The target is a transcriptional regulator from the Patescibacteria group, possibly a single domain of it.

Target sequence: MTTLVRPSKSCILLKRLGRNIRRVRKQKTLSQYKLADLFHINRSYLAEVEKGKENPTVKFLYKIAKVMRVKVEELTENM

Starting nanobody, numbered sequentially along the chain: QVQLVESGGGSVQAGGSLRLSCAASGSTIDDLNLAWFRQAPGKGREGVAVIDSSGFYLDAVKGRFTISQDNAKNTLYLQMNSLKPEDTAMYYCAAGDLGMSLHSIRDPSKQAYWGQGTQVTVSS

Predicted structure:
């Protein structure tokens, strides 16, 4: 499984990632519904990622950055 | 609609090698969580390999099988070396969208798309 955050480094890092994703989404004026639709995933999965309750794959991270038109490092800053 | 078509199966002697291919259509494979599964006669489907940097492989195949993908050909591969008779099974490519949990990617009951499978038979 390819993930940006190792499971043993747990919920603090996942919460930071989730907050960064939420921050960038709001900066782009995207609702969770709109972003999930553009990404073609379940909105509730996106909500759980933003809450830090899911450990997304590296493929997820690169795609969501592309959809939001940002660089991946904007989603990983201050981690 | 995502479609997956496996190829490359066949019969080989123990110690031999095969490379399986899974050609995807209807979506780019970068937009999918992809994995190989297998099902031996009389057994359930089991996860063999997941395409990721953590390198999940079934313990029985570690060091012998390598999963890879080629984005230009929209194809997932499974290189199988040092094959053993116990590797005899129908091999399936499976996919889900990128919103699958890490646990679900390995779970045969959670996959959204399956290929029809390709048979691998390894004789002594």
């Amino acid at each position: 499984m390819t993930t940006l955050v190792r499971p043993s480094k747990s919920c603090i890092l996942l919460k930071r990632l989730g907050r960064n994703i939420r921050r960038v989404r709001k900066q782009k004026t995207l609702s969770q519904y709109k972003l999930a639709d553009l990404f073609h995933i379940n909105r509730s999965y996106l909500a759980e990622v933003e809450k830090g309750k899911e450990n997304p794959t590296v493929k997820f991270l690169y795609k969501i950055a592309k959809v939001m038109r940002v660089k991946v490092e904007e989603l990983t800053e201050n981690m | 609609q995502v479609q997956l078509v496996e190829s490359g199966g066949g019969s080989v002697q123990a110690g031999g090698s095969l490379r399986l291919s899974c050609a995807a259509s209807g979506s780019t494979i970068d937009d999918l969580n992809l994995a190989w599964f297998r099902q031996a006669p009389g057994k359930g489907r089991e996860g063999v390999a997941v395409i990721d940097s953590s390198g999940f492989y079934l313990d029985a195949v570690k060091g012998r099988f390598t999963i890879s993908q080629d984005n230009a050909k929209n194809t997932l591969y499974l290189q199988m070396n040092s094959l053993k008779p116990e590797d005899t099974a129908m091999y399936y490519c499976a996919a889900g969208d990128l919103g699958m949990s890490l646990h679900s990617i390995r779970d045969p009951s959670k996959q959204a798309y399956w290929g029809q499978g390709t048979q691998v038979t390894v004789s002594s």

All structures and outcomes here are computed predictions, and none has been measured in an experiment.

Could R106F boost the nanobody's binding to the target?

Result: Yes, predicted binding improves, and this candidate becomes the working design. Neither arginine nor phenylalanine at this CDR3 position holds a steady contact with the target. Elsewhere, the binder's Asp52 gains packing against target Thr57, while its Leu102 loses packing against target Asn55. The benefit may be indirect, since the contacts do not explain it.

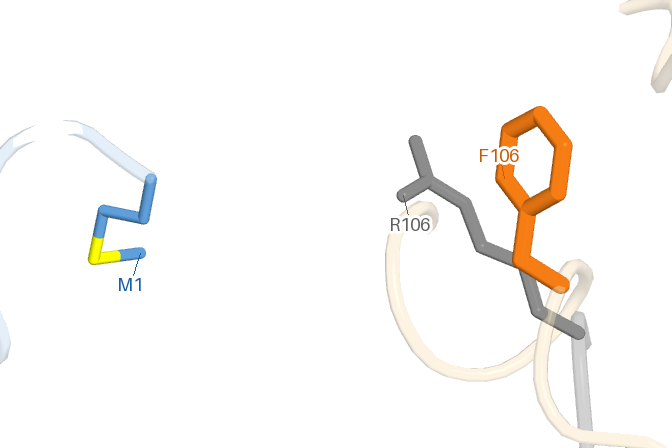
R106F is shown near target Met1, with the old side chain gray, the new one orange and the target's residues blue. Each close-up shows one of several predicted models, with close polar atoms joined by dashes; a bond that most other predictions lack is treated as absent in the text.

Would L98V be considered an affinity-maturing change?

Result: No, predicted affinity erodes sharply, and the edit is dropped. The binder's Leu98, in CDR3, rests against target Phe39, Lys59, Phe60 and Lys63, where aromatic rings and lysine carbon chains offer a greasy surface. With valine, no reliable binding arrangement emerges. Valine is also hydrophobic, but it is shorter and branches nearer the backbone, so shape probably matters here.

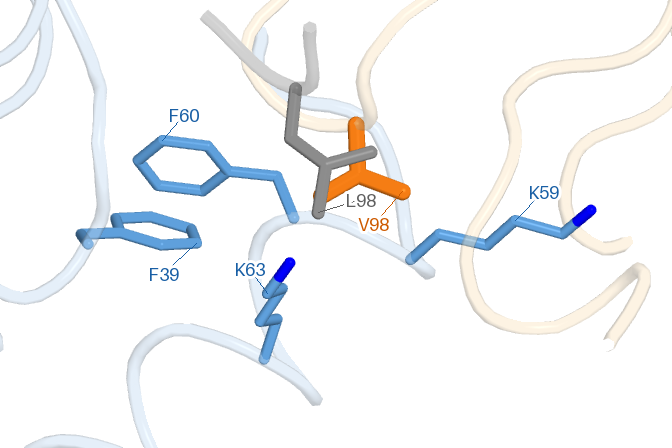
L98V is shown with target Phe39, Lys59, Phe60 and Lys63.

What is the expected affinity change for the S101Y candidate?

Result: A decrease is predicted, so Ser101 stays. This CDR3 serine hydrogen-bonds to target Glu54 and the backbone of Asn55. Tyrosine instead packs against target Tyr45 and Glu54, the binder shifts, and its Met100 loses a backbone hydrogen bond to Tyr45. The added packing apparently does not repay the lost polar contacts.

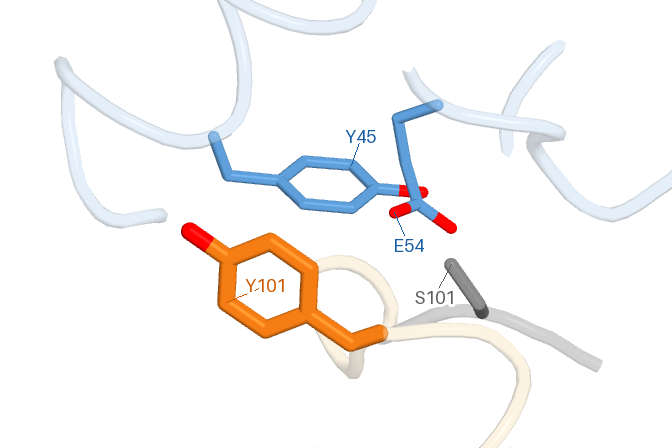
S101Y is shown with target Tyr45 and Glu54, the old binder laid onto the new pose.

Could D97K/G99A/L102A/H103N, all in CDR3, strengthen binding?

Result: Yes, binding is predicted to strengthen, and all four edits enter the working design. The binder's Ala99 packs against target Ile41 and Tyr45, which glycine only grazed. Ala102 keeps leucine's packing on target Thr57 and adds both packing and a backbone-to-backbone hydrogen bond with Asn55. Asn103 also hydrogen-bonds to Asn55, whereas histidine had no lasting contact. Asp97 only brushed target His40, and Lys97 has no steady partner.

The binder settles differently, bringing its Asn33 and Ile105 against target Thr57. It gives up packing from Asp31 to target Lys63 and from Ser53 to target Val58, along with Asp52's hydrogen bond to the target Lys59 backbone. Small side chains may let CDR3 fit more closely, but no single edit can be credited.

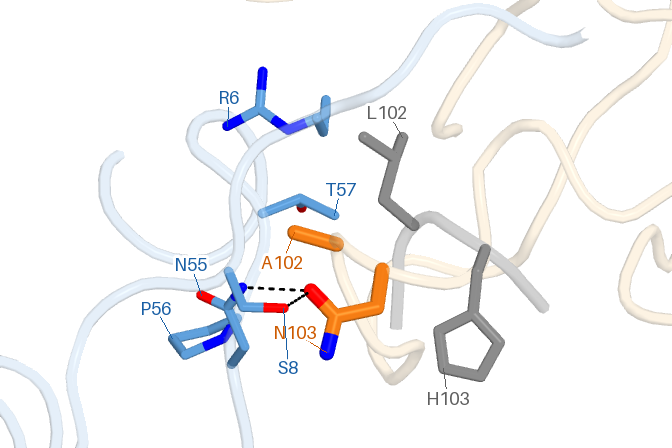
L102A/H103N is shown with target Arg6, Ser8, Asn55, Pro56 and Thr57.

Would D30L/L34H/Y57F/L98V mature the affinity?

Result: No, the predicted loss is large, and the working design stands. The model cannot place this candidate with confidence. The binder's Asp30 and Leu34, in CDR1, only skimmed target Lys59, and its Tyr57, in CDR2, had no steady contact. Losing Leu98's packing is the likeliest cause, since L98V alone was damaging earlier.

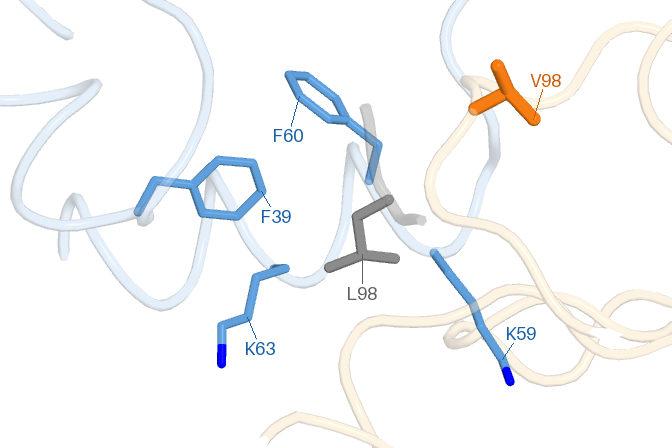
L98V is shown on the earlier design's pose with target Phe39, Lys59, Phe60 and Lys63.

What affinity change is expected for F56Y/A102L/N103Y/F106R?

Result: A large decrease is predicted, and the set is discarded. No dependable pose remains. The binder's Ala102 and Asn103 both hydrogen-bonded to target Asn55, and bulkier replacements could disturb that fit. Its Phe56, in CDR2, had no regular contact, and Phe106 only brushed target Met1. Leu102 and Arg106 were both tolerated in the starting nanobody, so context probably matters.

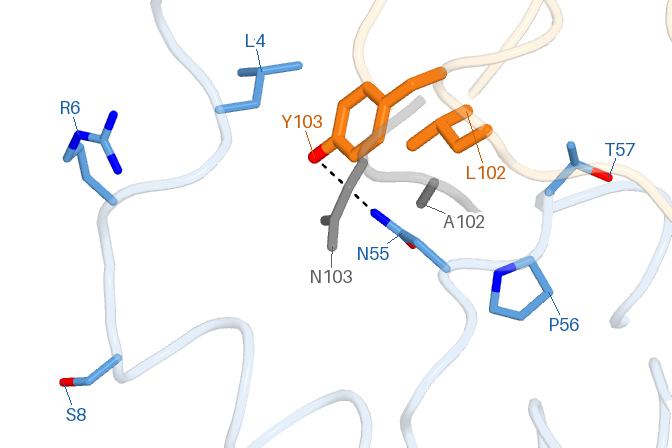
A102L/N103Y is shown with target residues including Asn55, Pro56 and Thr57.

Could N33R/L34F/A99V tighten the binder's hold?

Result: No, predicted binding falls steeply, and none of these edits is kept. The binder's Asn33 packed against and hydrogen-bonded to target Thr57, Leu34 grazed Lys59, and Ala99 lay against Ile41 and Tyr45. The candidate has no convincing pose. Each replacement is larger, and arginine brings positive charge near target Lys59, so crowding and repulsion are both plausible.

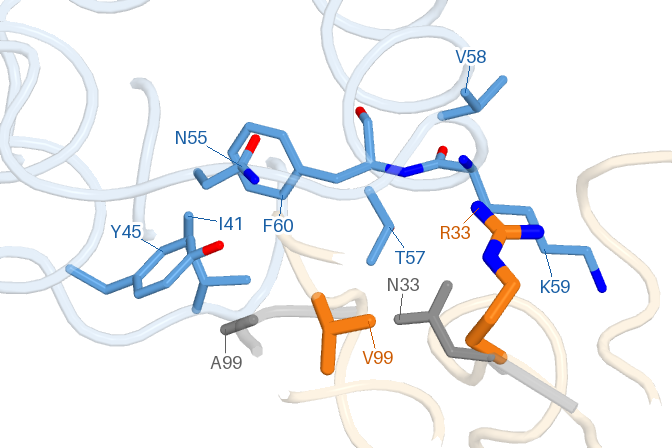
N33R/A99V is shown on the earlier design's pose with target residues including Ile41, Tyr45, Thr57 and Lys59.

Would L58K count as affinity maturation?

Result: No, predicted affinity stays about flat, so Leu58 remains. Neither side chain at this CDR2 position engages the target steadily, which may be why the new charge matters so little. The binder's Ser53 regains packing on target Val58 without a clear benefit.

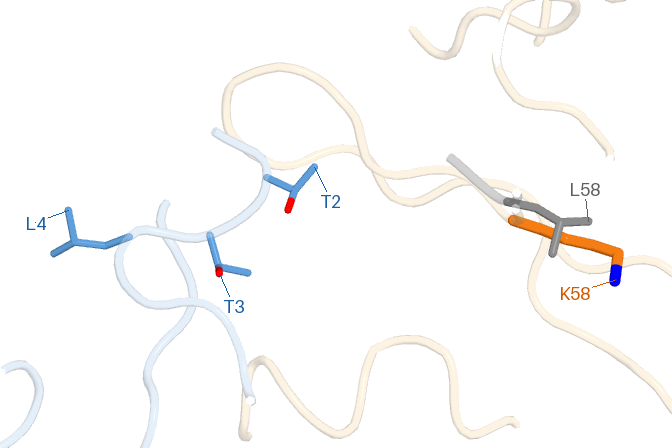
L58K is shown near target Thr2, Thr3 and Leu4.

What is the expected affinity change for S53V/S54L/L58A/S104G?

Result: The prediction is a large decrease, leaving the working design unchanged. The binder's Ser53, in CDR2, lightly touched target Val58, while Ser54, Leu58 and CDR3's Ser104 made no steady contacts. Even so, the candidate cannot be reliably positioned. Altered loop shapes are possible, but the contacts give no explanation.

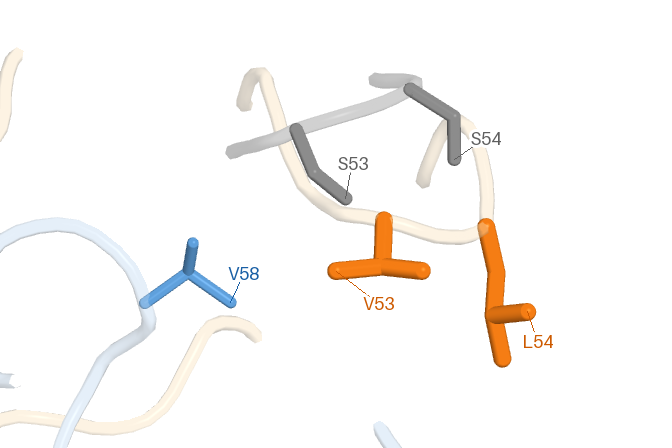
S53V/S54L is shown on the earlier design's pose with target Val58.

Could L98I/A99V/S101A boost binding?

Result: No, modelled binding weakens greatly, and the edits are set aside. No trustworthy pose is found. The binder's Leu98 and Ala99 covered hydrophobic target surface including Phe39, Ile41 and Tyr45, while Ser101 by now only skimmed Tyr45, Glu54, Asn55 and Thr57. Isoleucine and valine both branch close to the backbone and may fit poorly, though their effects cannot be separated here.

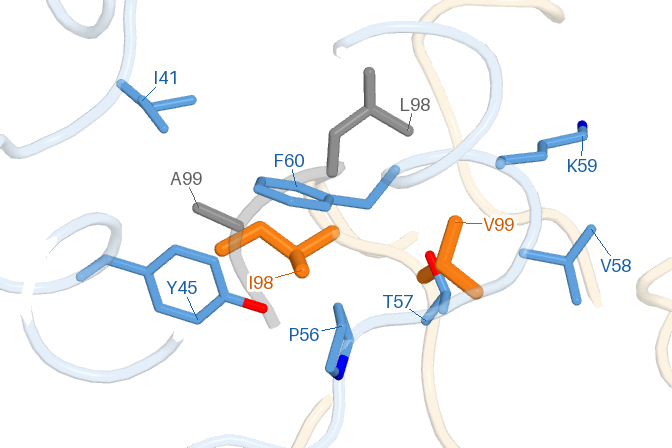
L98I/A99V is shown on the earlier design's pose with target residues including Ile41, Tyr45, Lys59 and Phe60.

Would D31A be an affinity-maturing edit?

Result: No, it erodes predicted affinity, so Asp31 is retained. This CDR1 aspartate forms a salt bridge with target Lys63. Alanine makes no lasting contact, and the binder shifts. Because the edit comes alone, it suggests that a negative charge facing this lysine helps anchor CDR1.

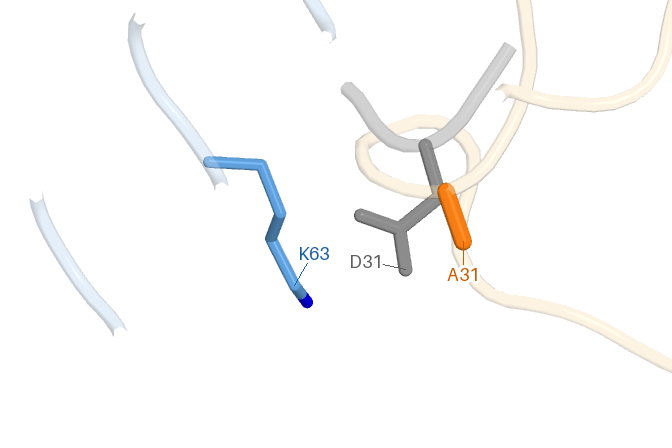
D31A is shown with target Lys63.

What affinity change is expected from L98G?

Result: A large drop is predicted, and Leu98 stays. Glycine removes the side chain that lay against target Phe39, Lys59 and Lys63, and no confident binding arrangement survives. Together with the valine candidate, this points to the binder's Leu98 as a hydrophobic anchor.

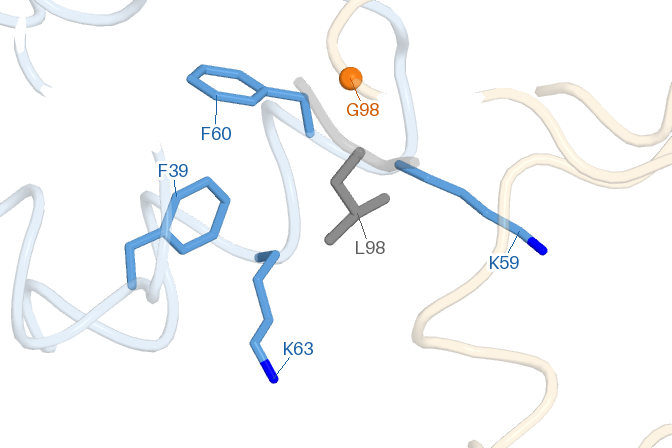
L98G is shown on the earlier design's pose with target Phe39, Lys59, Phe60 and Lys63.

Could L32F/D52V/F56Y improve binding?

Result: No, predicted binding is much weaker, and the set is rejected. The model finds no reliable placement. The binder's Leu32, in CDR1, hydrogen-bonded to target Lys59 through its backbone, which phenylalanine could also do, and Phe56 had no steady partner. Its Asp52, in CDR2, packed against target Val58 and hydrogen-bonded to that residue's backbone. Valine has no polar side chain to offer, making D52V a plausible but unproven cause.

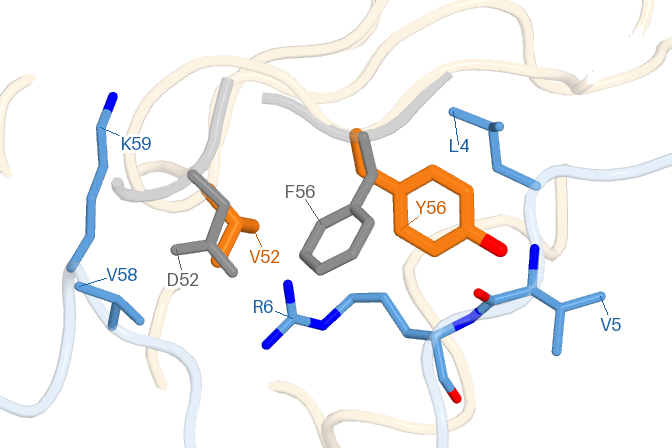
D52V/F56Y is shown on the earlier design's pose with target residues including Val58 and Lys59.

Would S53K/Y57F/L98R/P108L mature the affinity?

Result: No, predicted affinity declines sharply, and the working design holds. The candidate lacks a credible pose. The binder's Ser53 only grazed target Val58, and neither Tyr57 nor CDR3's Pro108 made steady contact. Arginine at 98, however, replaces the hydrophobic anchor with a positive charge beside target Lys59 and Lys63, which probably contributes.

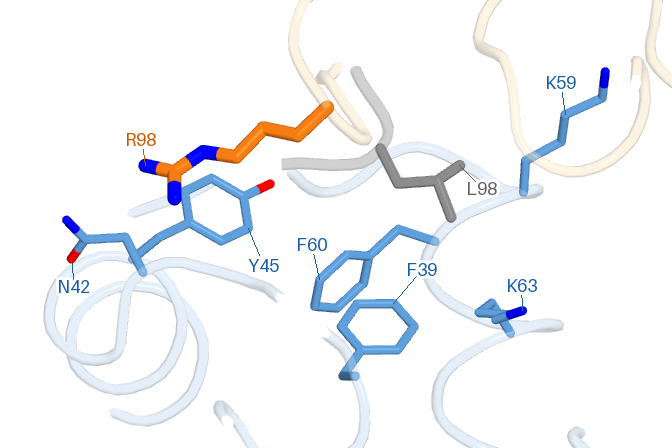
L98R is shown on the earlier design's pose with target residues including Phe39, Lys59, Phe60 and Lys63.

What is the expected affinity change for I29L/L32S/F106I?

Result: A large decrease is computed, and these edits go no further. The binder's Ile29 and Leu32 hydrogen-bonded to target Lys59 through their backbones, while Phe106 only brushed Met1. No dependable pose follows the edits. Backbone bonds can survive substitution, so the contacts alone do not explain this; the original side chains may help hold CDR1 in shape.

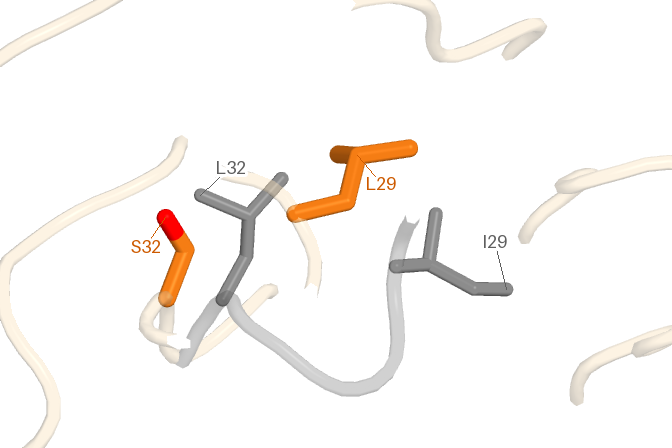
I29L/L32S is shown on the earlier design's pose, with no target residue close enough to be drawn.

Could L32Y/N33I/L34M, all in CDR1, boost binding?

Result: Yes, predicted binding improves, and this candidate becomes the working design. The binder's Tyr32 preserves the backbone hydrogen bond to target Lys59. Ile33 gives up asparagine's hydrogen bond to Thr57 but packs against both Thr57 and Lys59. Met34 loses leucine's faint contact with Lys59.

The binder's unchanged Asp30 now forms salt bridges with target Lys59 and Lys63, plus a backbone hydrogen bond to Lys59. Its framework Gln69 loses a hydrogen bond to Lys59, and Ile105 leaves Thr57. Better packing and charge pairing may outweigh these losses, though the three edits are not tested separately.

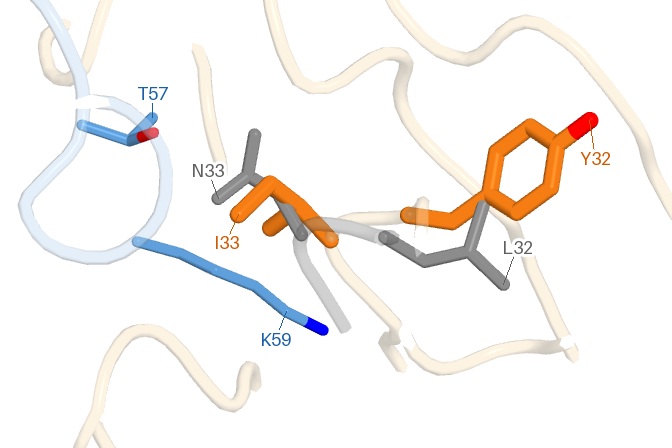
L32Y/N33I is shown with target Thr57 and Lys59.

The best design overall carries L32Y/N33I/L34M/D97K/G99A/L102A/H103N/R106F. It is predicted to bind far better than the starting nanobody, with moderate confidence in the modelled interface.

Its sequence: QVQLVESGGGSVQAGGSLRLSCAASGSTIDDYIMAWFRQAPGKGREGVAVIDSSGFYLDAVKGRFTISQDNAKNTLYLQMNSLKPEDTAMYYCAAGKLAMSANSIFDPSKQAYWGQGTQVTVSS

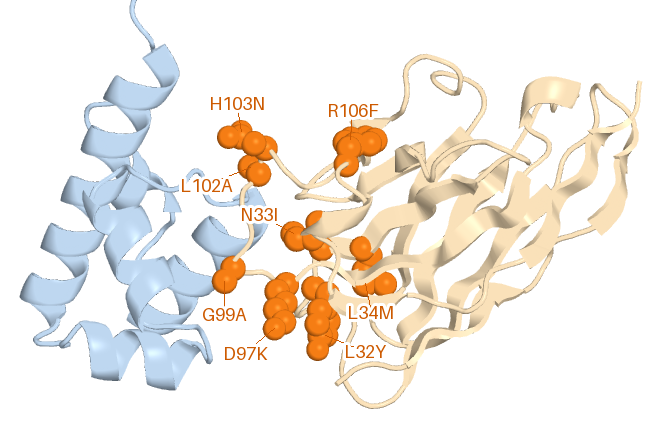
The whole final complex is shown with the target pale blue, the binder pale orange and the side chains that differ from the start as orange spheres.

So what does this target want from a binder? The predictions favor leucine at binder position 98, against the helical target residues Phe39, Lys59 and Lys63. They also favor acidic CDR1 side chains, with Asp31 facing Lys63 and Asp30 reaching both lysines. Support is less direct, coming from grouped edits, for small alanines at 99 and 102 against target Ile41/Tyr45 and Asn55/Thr57, and for Asn103 bonding to Asn55. The same holds for hydrophobic Ile33 against Thr57 and Lys59, and for Asp52 bonding to the backbone of Val58 and Lys59.

The predictions disfavor shrinking Leu98, removing the charge at 31 and putting tyrosine at 101. More tentatively, they argue against positive charge beside the target's lysines and against bulkier side chains at 99, 102 and 103. Even positions with little target contact call for care, since editing them can change predicted binding in either direction.